Mutational analysis of a minibinder designed against S-adenosylmethionine:tRNA ribosyltransferase-isomerase

The target was S-adenosylmethionine:tRNA ribosyltransferase-isomerase from Thermodesulfobacteriota. The site consisted mainly of strands and loops bearing aromatic and charged side chains. None of the binders was made or assayed; all structures and outcomes were computed.

Target sequence: MVLIPKEFDIETYNYKLPEDLIAYYPPKERTESKLLVIDRKKEEFYFHEKFSEIENYLKEGDLLILNNTKVFPARIKGKKATGGEVELLLFQKPEGFIFTTSALIKGKRIKKGQEFKVNDAIKIKVLEKYEGGKFLVELKSKEYKLEELIYKYGKAPLPPYIKREPEDIDLERYQTVYAEKEGSIAAPTAGFHFDEILLTKLKEKGVIIKYITLHIGYGTFAPIKVKDIRKHKIEPEYVEVDEEVISEIKLAQAEKRRIIAVGTTVVRTLEFIARKGFIPYKGFCDLYIYPGFNFQVVSAMITNFHLPKSSLLLLVCAFAGRSLIFKAYEEAIKRKYRFYSYGDATFII

Starting binder: MKKVSLKKFAFVLQGILIESGVPEGELPKLVEIINEFLNKPEVEYEGVTKEQFEELIEEIKGYISKEGIKELKDFFDYFLEKEN

Predicted complex (target, then binder):
């Protein structure tokens, strides 16, 4: 019998959420989500009806860091030669006329060598079968470039807990207003709360806004399946941090200015580069943040409400303590805050 | 000299790192090898030559299936032609 300390037992990070608090659609306006401010030092909560009130918590000299990854329409439907339907989630954006990528395939009896068609425009061939419904596939097109066809026929790769078909609005709203660098099949959802007007107001106030790139994989939605959280493995994700960003972080630290991460992907990136020596970096981030972690860079964090037993919730608990986060979540549930990707925001100071 | 941009090359590597069936205990070592390669000064500024790619392949082929290695080679050759 193996005893797991309570702080590392996955069940310690479980909670129950009424299903009607899962946000299946974004708010009408990006900044109309609710905001819960969590003060770690005072152990106090401040509740706001609109995210735009974050403006009152940010000040001149604050360094706000965002993830400028761009989601592509990675979810595509195909048909077998027999007429049966399959759904693919492409892990990489296809380009050119022939492209090979890993993908999740949902469908019956998918085998190596099998072929699918997408509206007679794309031919897909299964090259290899992996575990967990994952496959290696080849996409071919004769007439148009694959990147054009994927945008024509693909859908937003909504997380599995949004139990509906993707709609055209999701191509716009499952994306930040500052998305630039294509490569993600999941969006940095804490950034959904920002619009151009709010970003402009923050810049005019003297908030310094910088971007990192972390390309988010589908593993972000995979549940933790181990009882001892220390044995969980984070899938590597590609990151880029430019010299400009590194220099601003160092300056902010020297001047004792706040470094505010928008989203857990930014938190992981910043804490990862600290361990690499604060140098410009490109590579794969495999940093796993769970309770007991010593933060070196991040002063405050803007993020959504996260699923129970998720690596994202573990990161937030590592930052603010499990007890305070769970009290905040209980209060948010009482006040009908909405959860997950299209849900409401927290600001942890 | 013909090169493949780091952006394209990194995307291919990410897919293989996730999907190649790398043994759980070996993934951190593979990630370290790849990251050291990607942060070499000549790779950081100009992308990856065929010679550099072949050197990386020799370091990682013990961690990745023969099918994964073939995929990497096919992707590299495709992008080498397209980007040059």
């Amino acid at each position: 019998m193996v005893l797991i300390p309570k702080e590392f037992d996955i069940e310690t990070y479980n909670y129950k959420l009424p299903e009607d608090l899962i946000a299946y659609y974004p708010p009408k306006e990006r900044t109309e989500s609710k905001l819960l401010v969590i003060d770690r030092k005072k152990e106090e909560f401040y509740f706001h009806e609109k995210f735009s009130e974050i403006e009152n918590y940010l000040k001149e000299g604050d360094l706000l860091i965002l993830n400028n990854t761009k989601v592509f329409p990675a979810r595509i439907k195909g048909k077998k030669a027999t007429g049966g339907e399959v759904e693919l989630l492409l892990f990489q954006k296809p380009e050119g006329f022939i492209f090979t990528t890993s993908a999740l395939i949902k469908g019956k009896r998918i085998k190596k060598g099998q072929e699918f068609k997408v509206n007679d425009a794309i031919k897909i061939k299964v090259l290899e079968k992996y575990e967990g419904g994952k496959f290696l596939v080849e996409l071919k097109s004769k007439e148009y470039k694959l990147e054009e066809l994927i945008y024509k026929y693909g859908k937003a790769p909504l997380p599995p807990y949004i139990k509906r078909e993707p709609e055209d609005i999701d191509l716009e709203r499952y994306q930040t207003v500052y998305a630039e660098k294509e490569g993600s099949i999941a969006a940095p959802t804490a950034g959904f709360h920002f619009d151009e007007i709010l970003l402009t107001k923050l810049k005019e106030k003297g908030v310094i806004i910088k971007y990192i790139t972390l390309h988010i994989g589908y593993g972000t939605f995979a549940p933790i399946k181990v009882k001892d959280i220390r044995k969980h493995k984070i899938e590597p994700e590609y990151v880029e941090v430019d010299e400009e960003v590194i220099s601003e972080i160092k300056l902010a630290q020297a001047e004792k200015r706040r470094i505010i991460a928008v989203g857990t992907t930014v938190v992981r990136t910043l804490e990862f580069i600290a361990r690499k020596g604060f140098i410009p970096y490109k590579g794969f981030c495999d940093l796993y943040i769970y309770p007991g972690f010593n933060f070196q860079v991040v002063s405050a964090m803007i993020t959504n409400f996260h699923l129970p037993k998720s690596s994202l919730l573990l990161l937030v608990c590592a930052f603010a303590g499990r007890s305070l986060i769970f009290k905040a979540y209980e209060e948010a549930i009482k006040r009908k805050y909405r959860f997950y990707s299209y849900g409401d925001a927290t600001f942890i100071i | 000299m013909k090169k493949v941009s780091l952006k394209k090359f990194a995307f291919v590597l990410q897919g293989i790192l996730i999907e190649s069936g790398v043994p759980e205990g070996e993934l951190p070592k593979l990630v370290e090898i790849i990251n050291e390669f990607l942060n070499k000064p000549e790779v950081e500024y100009e992308g990856v030559t065929k010679e550099q790619f072949e050197e990386l392949i020799e370091e990682i082929k013990g961690y990745i299936s023969k099918e994964g290695i073939k995929e990497l080679k096919d992707f590299f050759d495709y992008f080498l032609e397209k980007e040059n």

Residues numbered up to 84 below belong to the binder, and higher numbers to the target. Each variant was built on, and compared with, the best design so far, termed the reference.

The first variant combined A10L and V12N in helix 1, where Ala10 lay against target Tyr238 and Val12 grazed Gln92. It was predicted to underperform the reference and was dropped. Leu10 reached Phe284 and Asn12 hydrogen-bonded to Ser102, but the binder shifted and lost the Lys8 salt bridge to Glu95, which may have outweighed those gains.

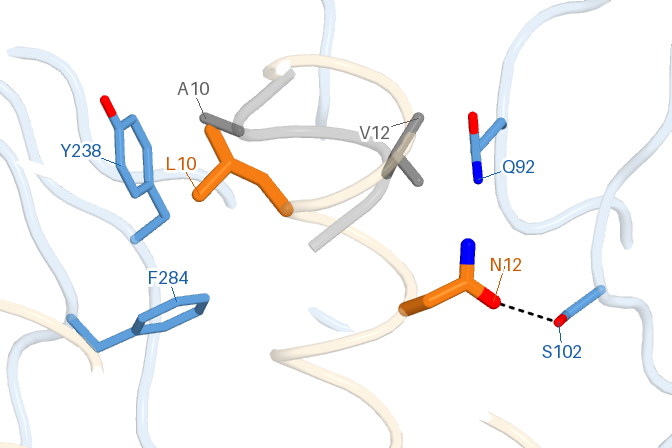
A10L and V12N with target Gln92, Ser102, Tyr238 and Phe284 (old side chains gray, new ones orange, target residues blue). The close-ups each come from a single predicted structure, whose polar contacts are dashed; the text counts only contacts that most of the models share.

A10S and L27M altered the residues resting on Tyr238 and Pro236, respectively. Their computed effect was to reduce binding, and neither was kept. Both contacts survived, but the binder moved and Glu19 left Tyr130. A polar hydroxyl may have been poorly suited to the aromatic surface beside position 10.

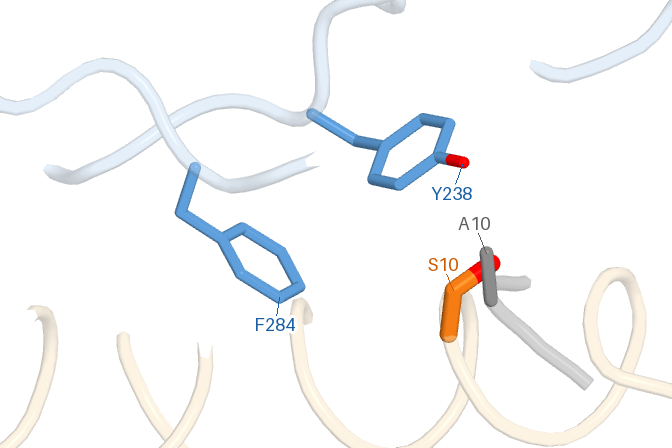
A10S with target Tyr238 and Phe284.

F11A, V12I, L17M and I18L were introduced together. Phe11 had contacted Gly183 and His215 and made a backbone hydrogen bond with Gln92, Leu17 had rested on Phe284, and Val12 and Ile18 had made only glancing contacts. With these mutations, the reference was outperformed in the prediction and replaced. Ala11 merely brushed Gln92, Ile12 had no stable partner, Met17 retained Phe284 and Leu18 met Glu235. Gln14 gained a hydrogen bond to the Pro236 backbone, perhaps because removing the bulky ring let the helix settle, although no mutation was isolated.

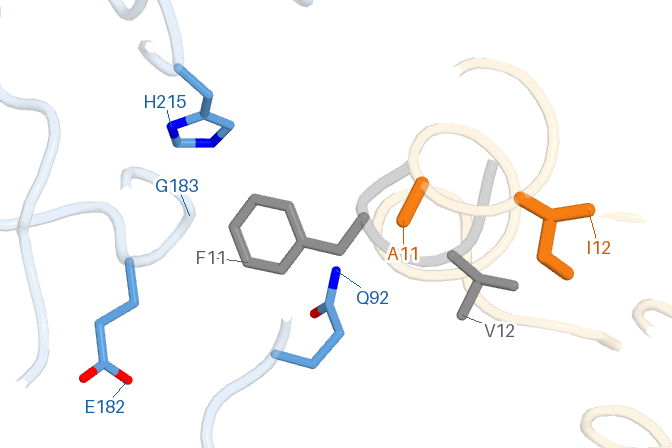
F11A and V12I with target Gln92, Glu182, Gly183 and His215.

A10V and G15T enlarged the alanine on Tyr238 and a glycine with no lasting contact. This binder was predicted to outbind the reference and succeeded it. Val10 spanned Tyr238 and Phe284, Thr15 lightly touched Gln92, Ser102, Tyr130 and Leu136, and Lys7 formed a salt bridge with Glu95. The small branched side chains plausibly filled gaps without displacing the helix.

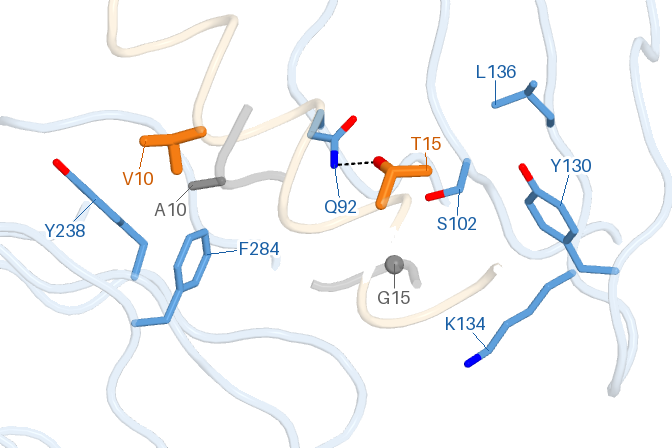
A10V and G15T with target residues including Ser102, Tyr130, Tyr238 and Phe284.

L6V and Q14E changed the leucine against Lys282 and the glutamine that engaged both Pro236 and Phe284. Predicted binding strength shrank sharply, and the reference stood. The binder could not be placed reliably, so contacts offered no explanation. Chemically, however, charged glutamate cannot donate a hydrogen bond to a backbone carbonyl as glutamine can.

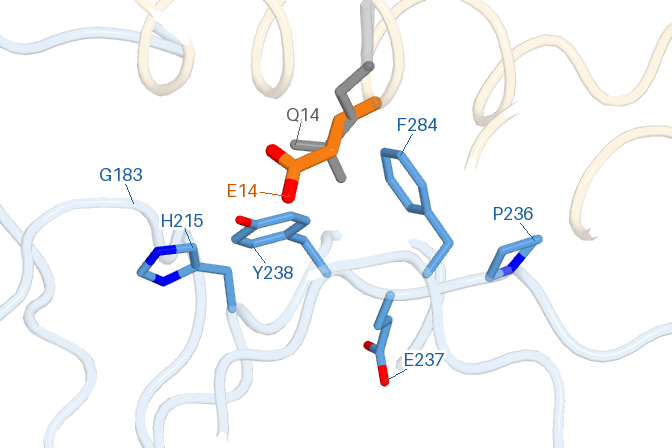
Q14E with target residues including Pro236, Glu237, Tyr238 and Phe284.

N39I and F75M lay in helices 2 and 4. Asn39 had contacted Tyr281 and hydrogen-bonded to the Lys282 backbone, while Phe75 had covered Thr100 and Leu136. The binder bearing both underperformed in the prediction and was discarded. Ile39 only skimmed Lys282, Met75 met Thr101, Ser102 and Leu136, and the binder shifted, parting Val10 from Phe284. Losing the asparagine amide may have released a polar anchor.

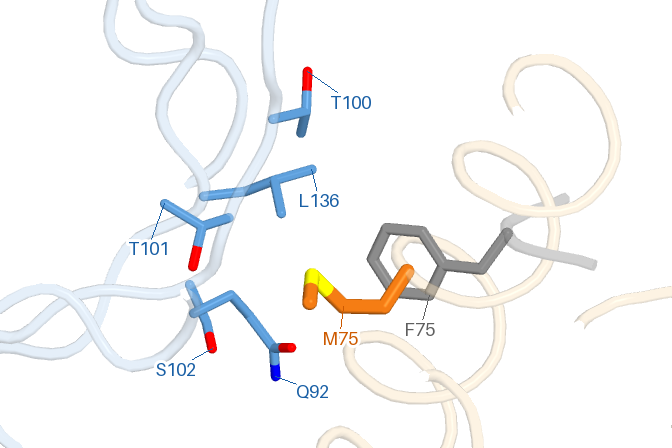
F75M with target Gln92, Thr100, Thr101, Ser102 and Leu136.

A11E and E71D replaced an alanine now resting on Gln92 and a glutamate close to the like-charged Glu128. They greatly reduced modelled binding and were rejected. Glu11 made a backbone hydrogen bond with Gln92 and Asp71 grazed Tyr130, but the Gln14 bond to Pro236 disappeared. This fitted the idea that a large residue at position 11 disturbed the seating of helix 1.

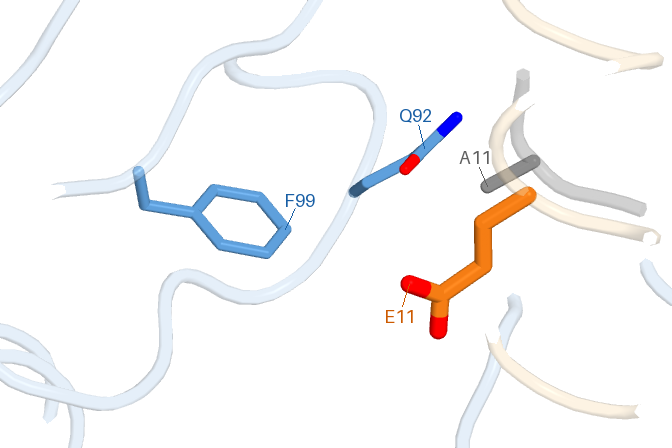
A11E with target Gln92 and Phe99.

L6W, Q14Y, N39D and E71H affected the leucine on Lys282, the amides bonded to Pro236 and Lys282, and the glutamate near Glu128. The reference was expected to be by far the better binder and was retained. Trp6 added Tyr238, Tyr14 touched Gln92 and Phe284, and His71 hydrogen-bonded to Glu128, whereas Asp39 disengaged. The new contacts probably could not offset losing both amide hydrogen bonds.

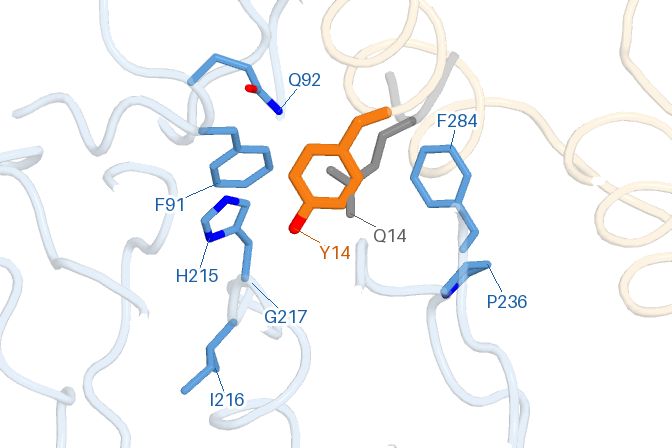
Q14Y with target residues including Gln92, Pro236 and Phe284.

G21F and Y45E fell in binder loops, where Gly21 had no stable partner and Tyr45 scarcely reached Glu240. This variant outbound the reference in the calculation and was carried forward. Phe21 lay against Tyr130, Lys8 met Phe99, and Tyr78 hydrogen-bonded to the Thr100 backbone. Because Glu45 sat near the like-charged Glu240, the aromatic contact seemed the likelier benefit, though neither mutation was examined alone.

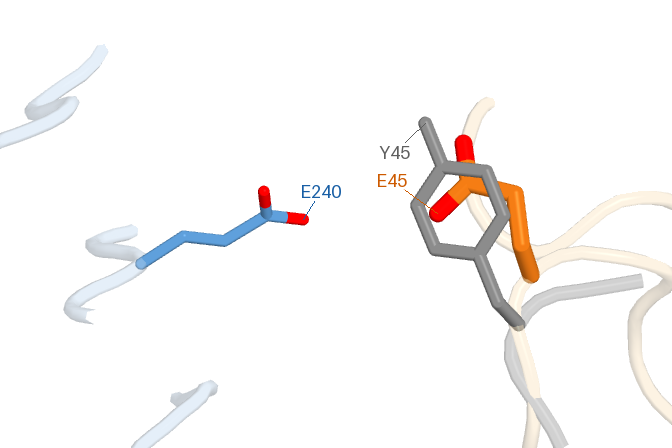
Y45E with target Glu240.

V10Y, A11I, Q14F and S20D changed the valine on Tyr238 and Phe284, the alanine on Gln92, the glutamine bonded to Pro236 and the serine on Glu131. Predicted affinity fell steeply, leaving the reference unchanged. Tyr10 hydrogen-bonded to Tyr238 and Ile11 reached Phe99, but Phe14 exchanged Pro236 and Phe284 for Phe91, and Asp20 placed a negative charge beside Glu131. Crowding, repulsion and the lost amide could all have contributed.

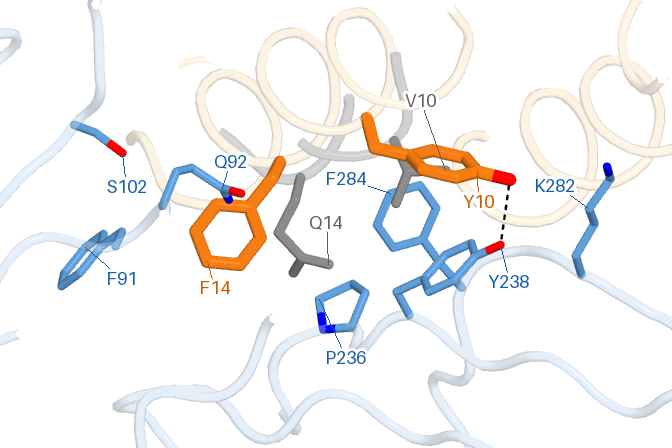
Q14F and V10Y with target residues including Phe91, Pro236, Tyr238 and Phe284.

L13V and E24W shortened a leucine on Phe284 and replaced a loop glutamate lacking any steady contact. The resulting binder was predicted to underperform and was set aside. Val13 still touched Phe284 and Trp24 reached Lys233, but the hydrogen bonds from Glu71 to Tyr130 and from Tyr78 to Thr100 were lost. The local contacts did not explain these losses in helix 4.

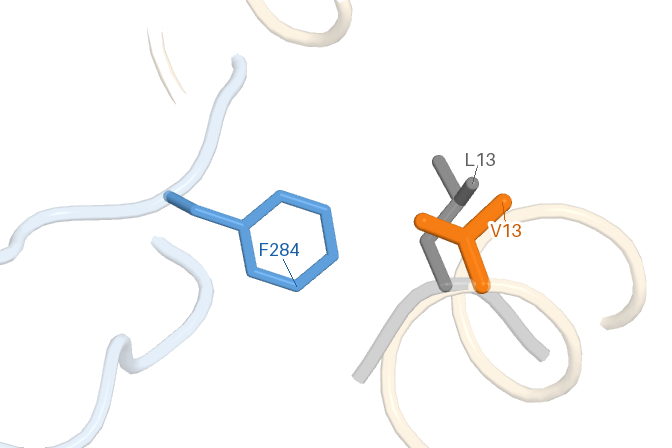
L13V with target Phe284.

K8E and Q14L removed the lysine that paired with Glu95 and leaned on Phe99, together with the amide bonded to Pro236. The computed effect was weaker binding, so both were reverted. Glu8 barely reached Phe99, and Leu14 kept Phe284 without the hydrogen bond. Charge reversal and loss of the donor were both plausible causes.

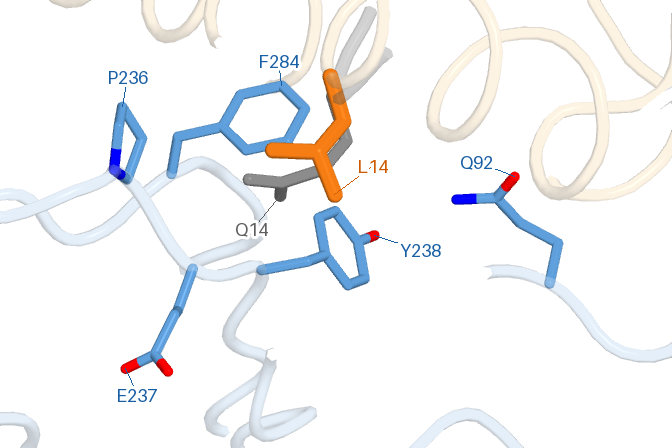
Q14L with target residues including Pro236 and Phe284.

V10L, E19F, E24L and E44I came next. Val10 had bridged Tyr238 and Phe284, Glu19 had contacted Tyr130 and Lys134, Glu24 had been unengaged, and Glu44 had brushed Lys282. The reference remained the much better predicted binder and was kept. Leu10 and Ile44 retained the old partners, Phe19 added Ser102 and Leu24 met Lys233, but the Lys8 salt bridge and the packing of Leu6 and Asn39 against Lys282 were lost. Both variants containing Leu10 had fared worse, suggesting that it was too large there.

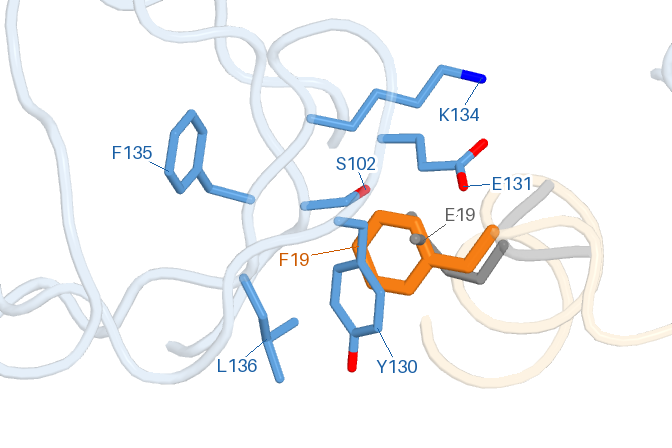
E19F with target residues including Ser102, Tyr130 and Lys134.

S20Y, I34F, L38M and F75T altered the serine on Glu131, two helix 2 residues on Phe284 and the phenylalanine on Leu136. This binder fell short of the reference in the prediction and was not adopted. Tyr20, Phe34 and Met38 kept those partners, with Met38 adding Gly283, but Thr75 hardly reached Leu136. Tyr78 and Lys82 lost hydrogen bonds to the target backbone, suggesting that the smaller, polar threonine had loosened helix 4.

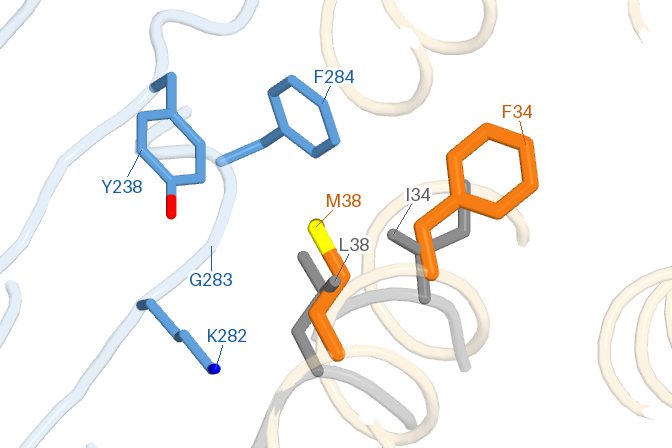
L38M and I34F with target Tyr238, Lys282, Gly283 and Phe284.

The best design carried A10V, F11A, V12I, G15T, L17M, I18L, G21F and Y45E. It was predicted to bind far better than the starting binder, with a confidently modelled interface.

Final binder: MKKVSLKKFVAILQTIMLESFVPEGELPKLVEIINEFLNKPEVEEEGVTKEQFEELIEEIKGYISKEGIKELKDFFDYFLEKEN

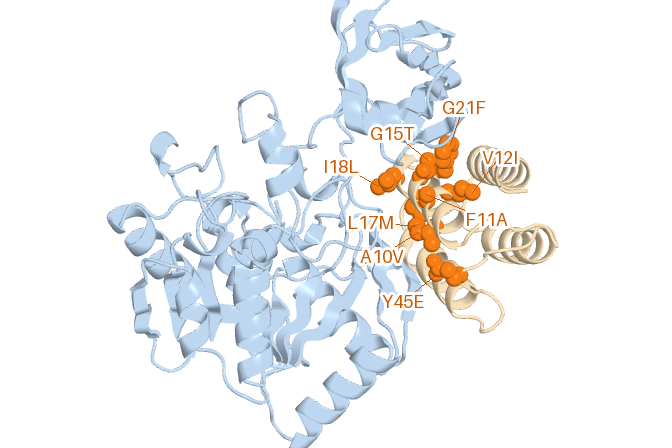
The final complex, with the target pale blue, the binder pale orange and side chains differing from the start as orange spheres.

Overall, the predictions favored a hydrophobic cluster around target Phe284, supplied by binder Val10, Leu13, Met17, Ile34 and Leu38, with amides at positions 14 and 39 bonding to the backbone of Pro236 and Lys282. They also favored compact residues at 11 and 15, a positive charge at 8 facing Glu95, and aromatic residues at 21 and 75 against Tyr130 and Leu136. Since mutations always came in groups, these preferences remained inferences. The changes to avoid appeared to be replacing either amide, exceeding valine in size at 10 or alanine at 11, replacing Phe75, and placing acidic residues at 8 or 20.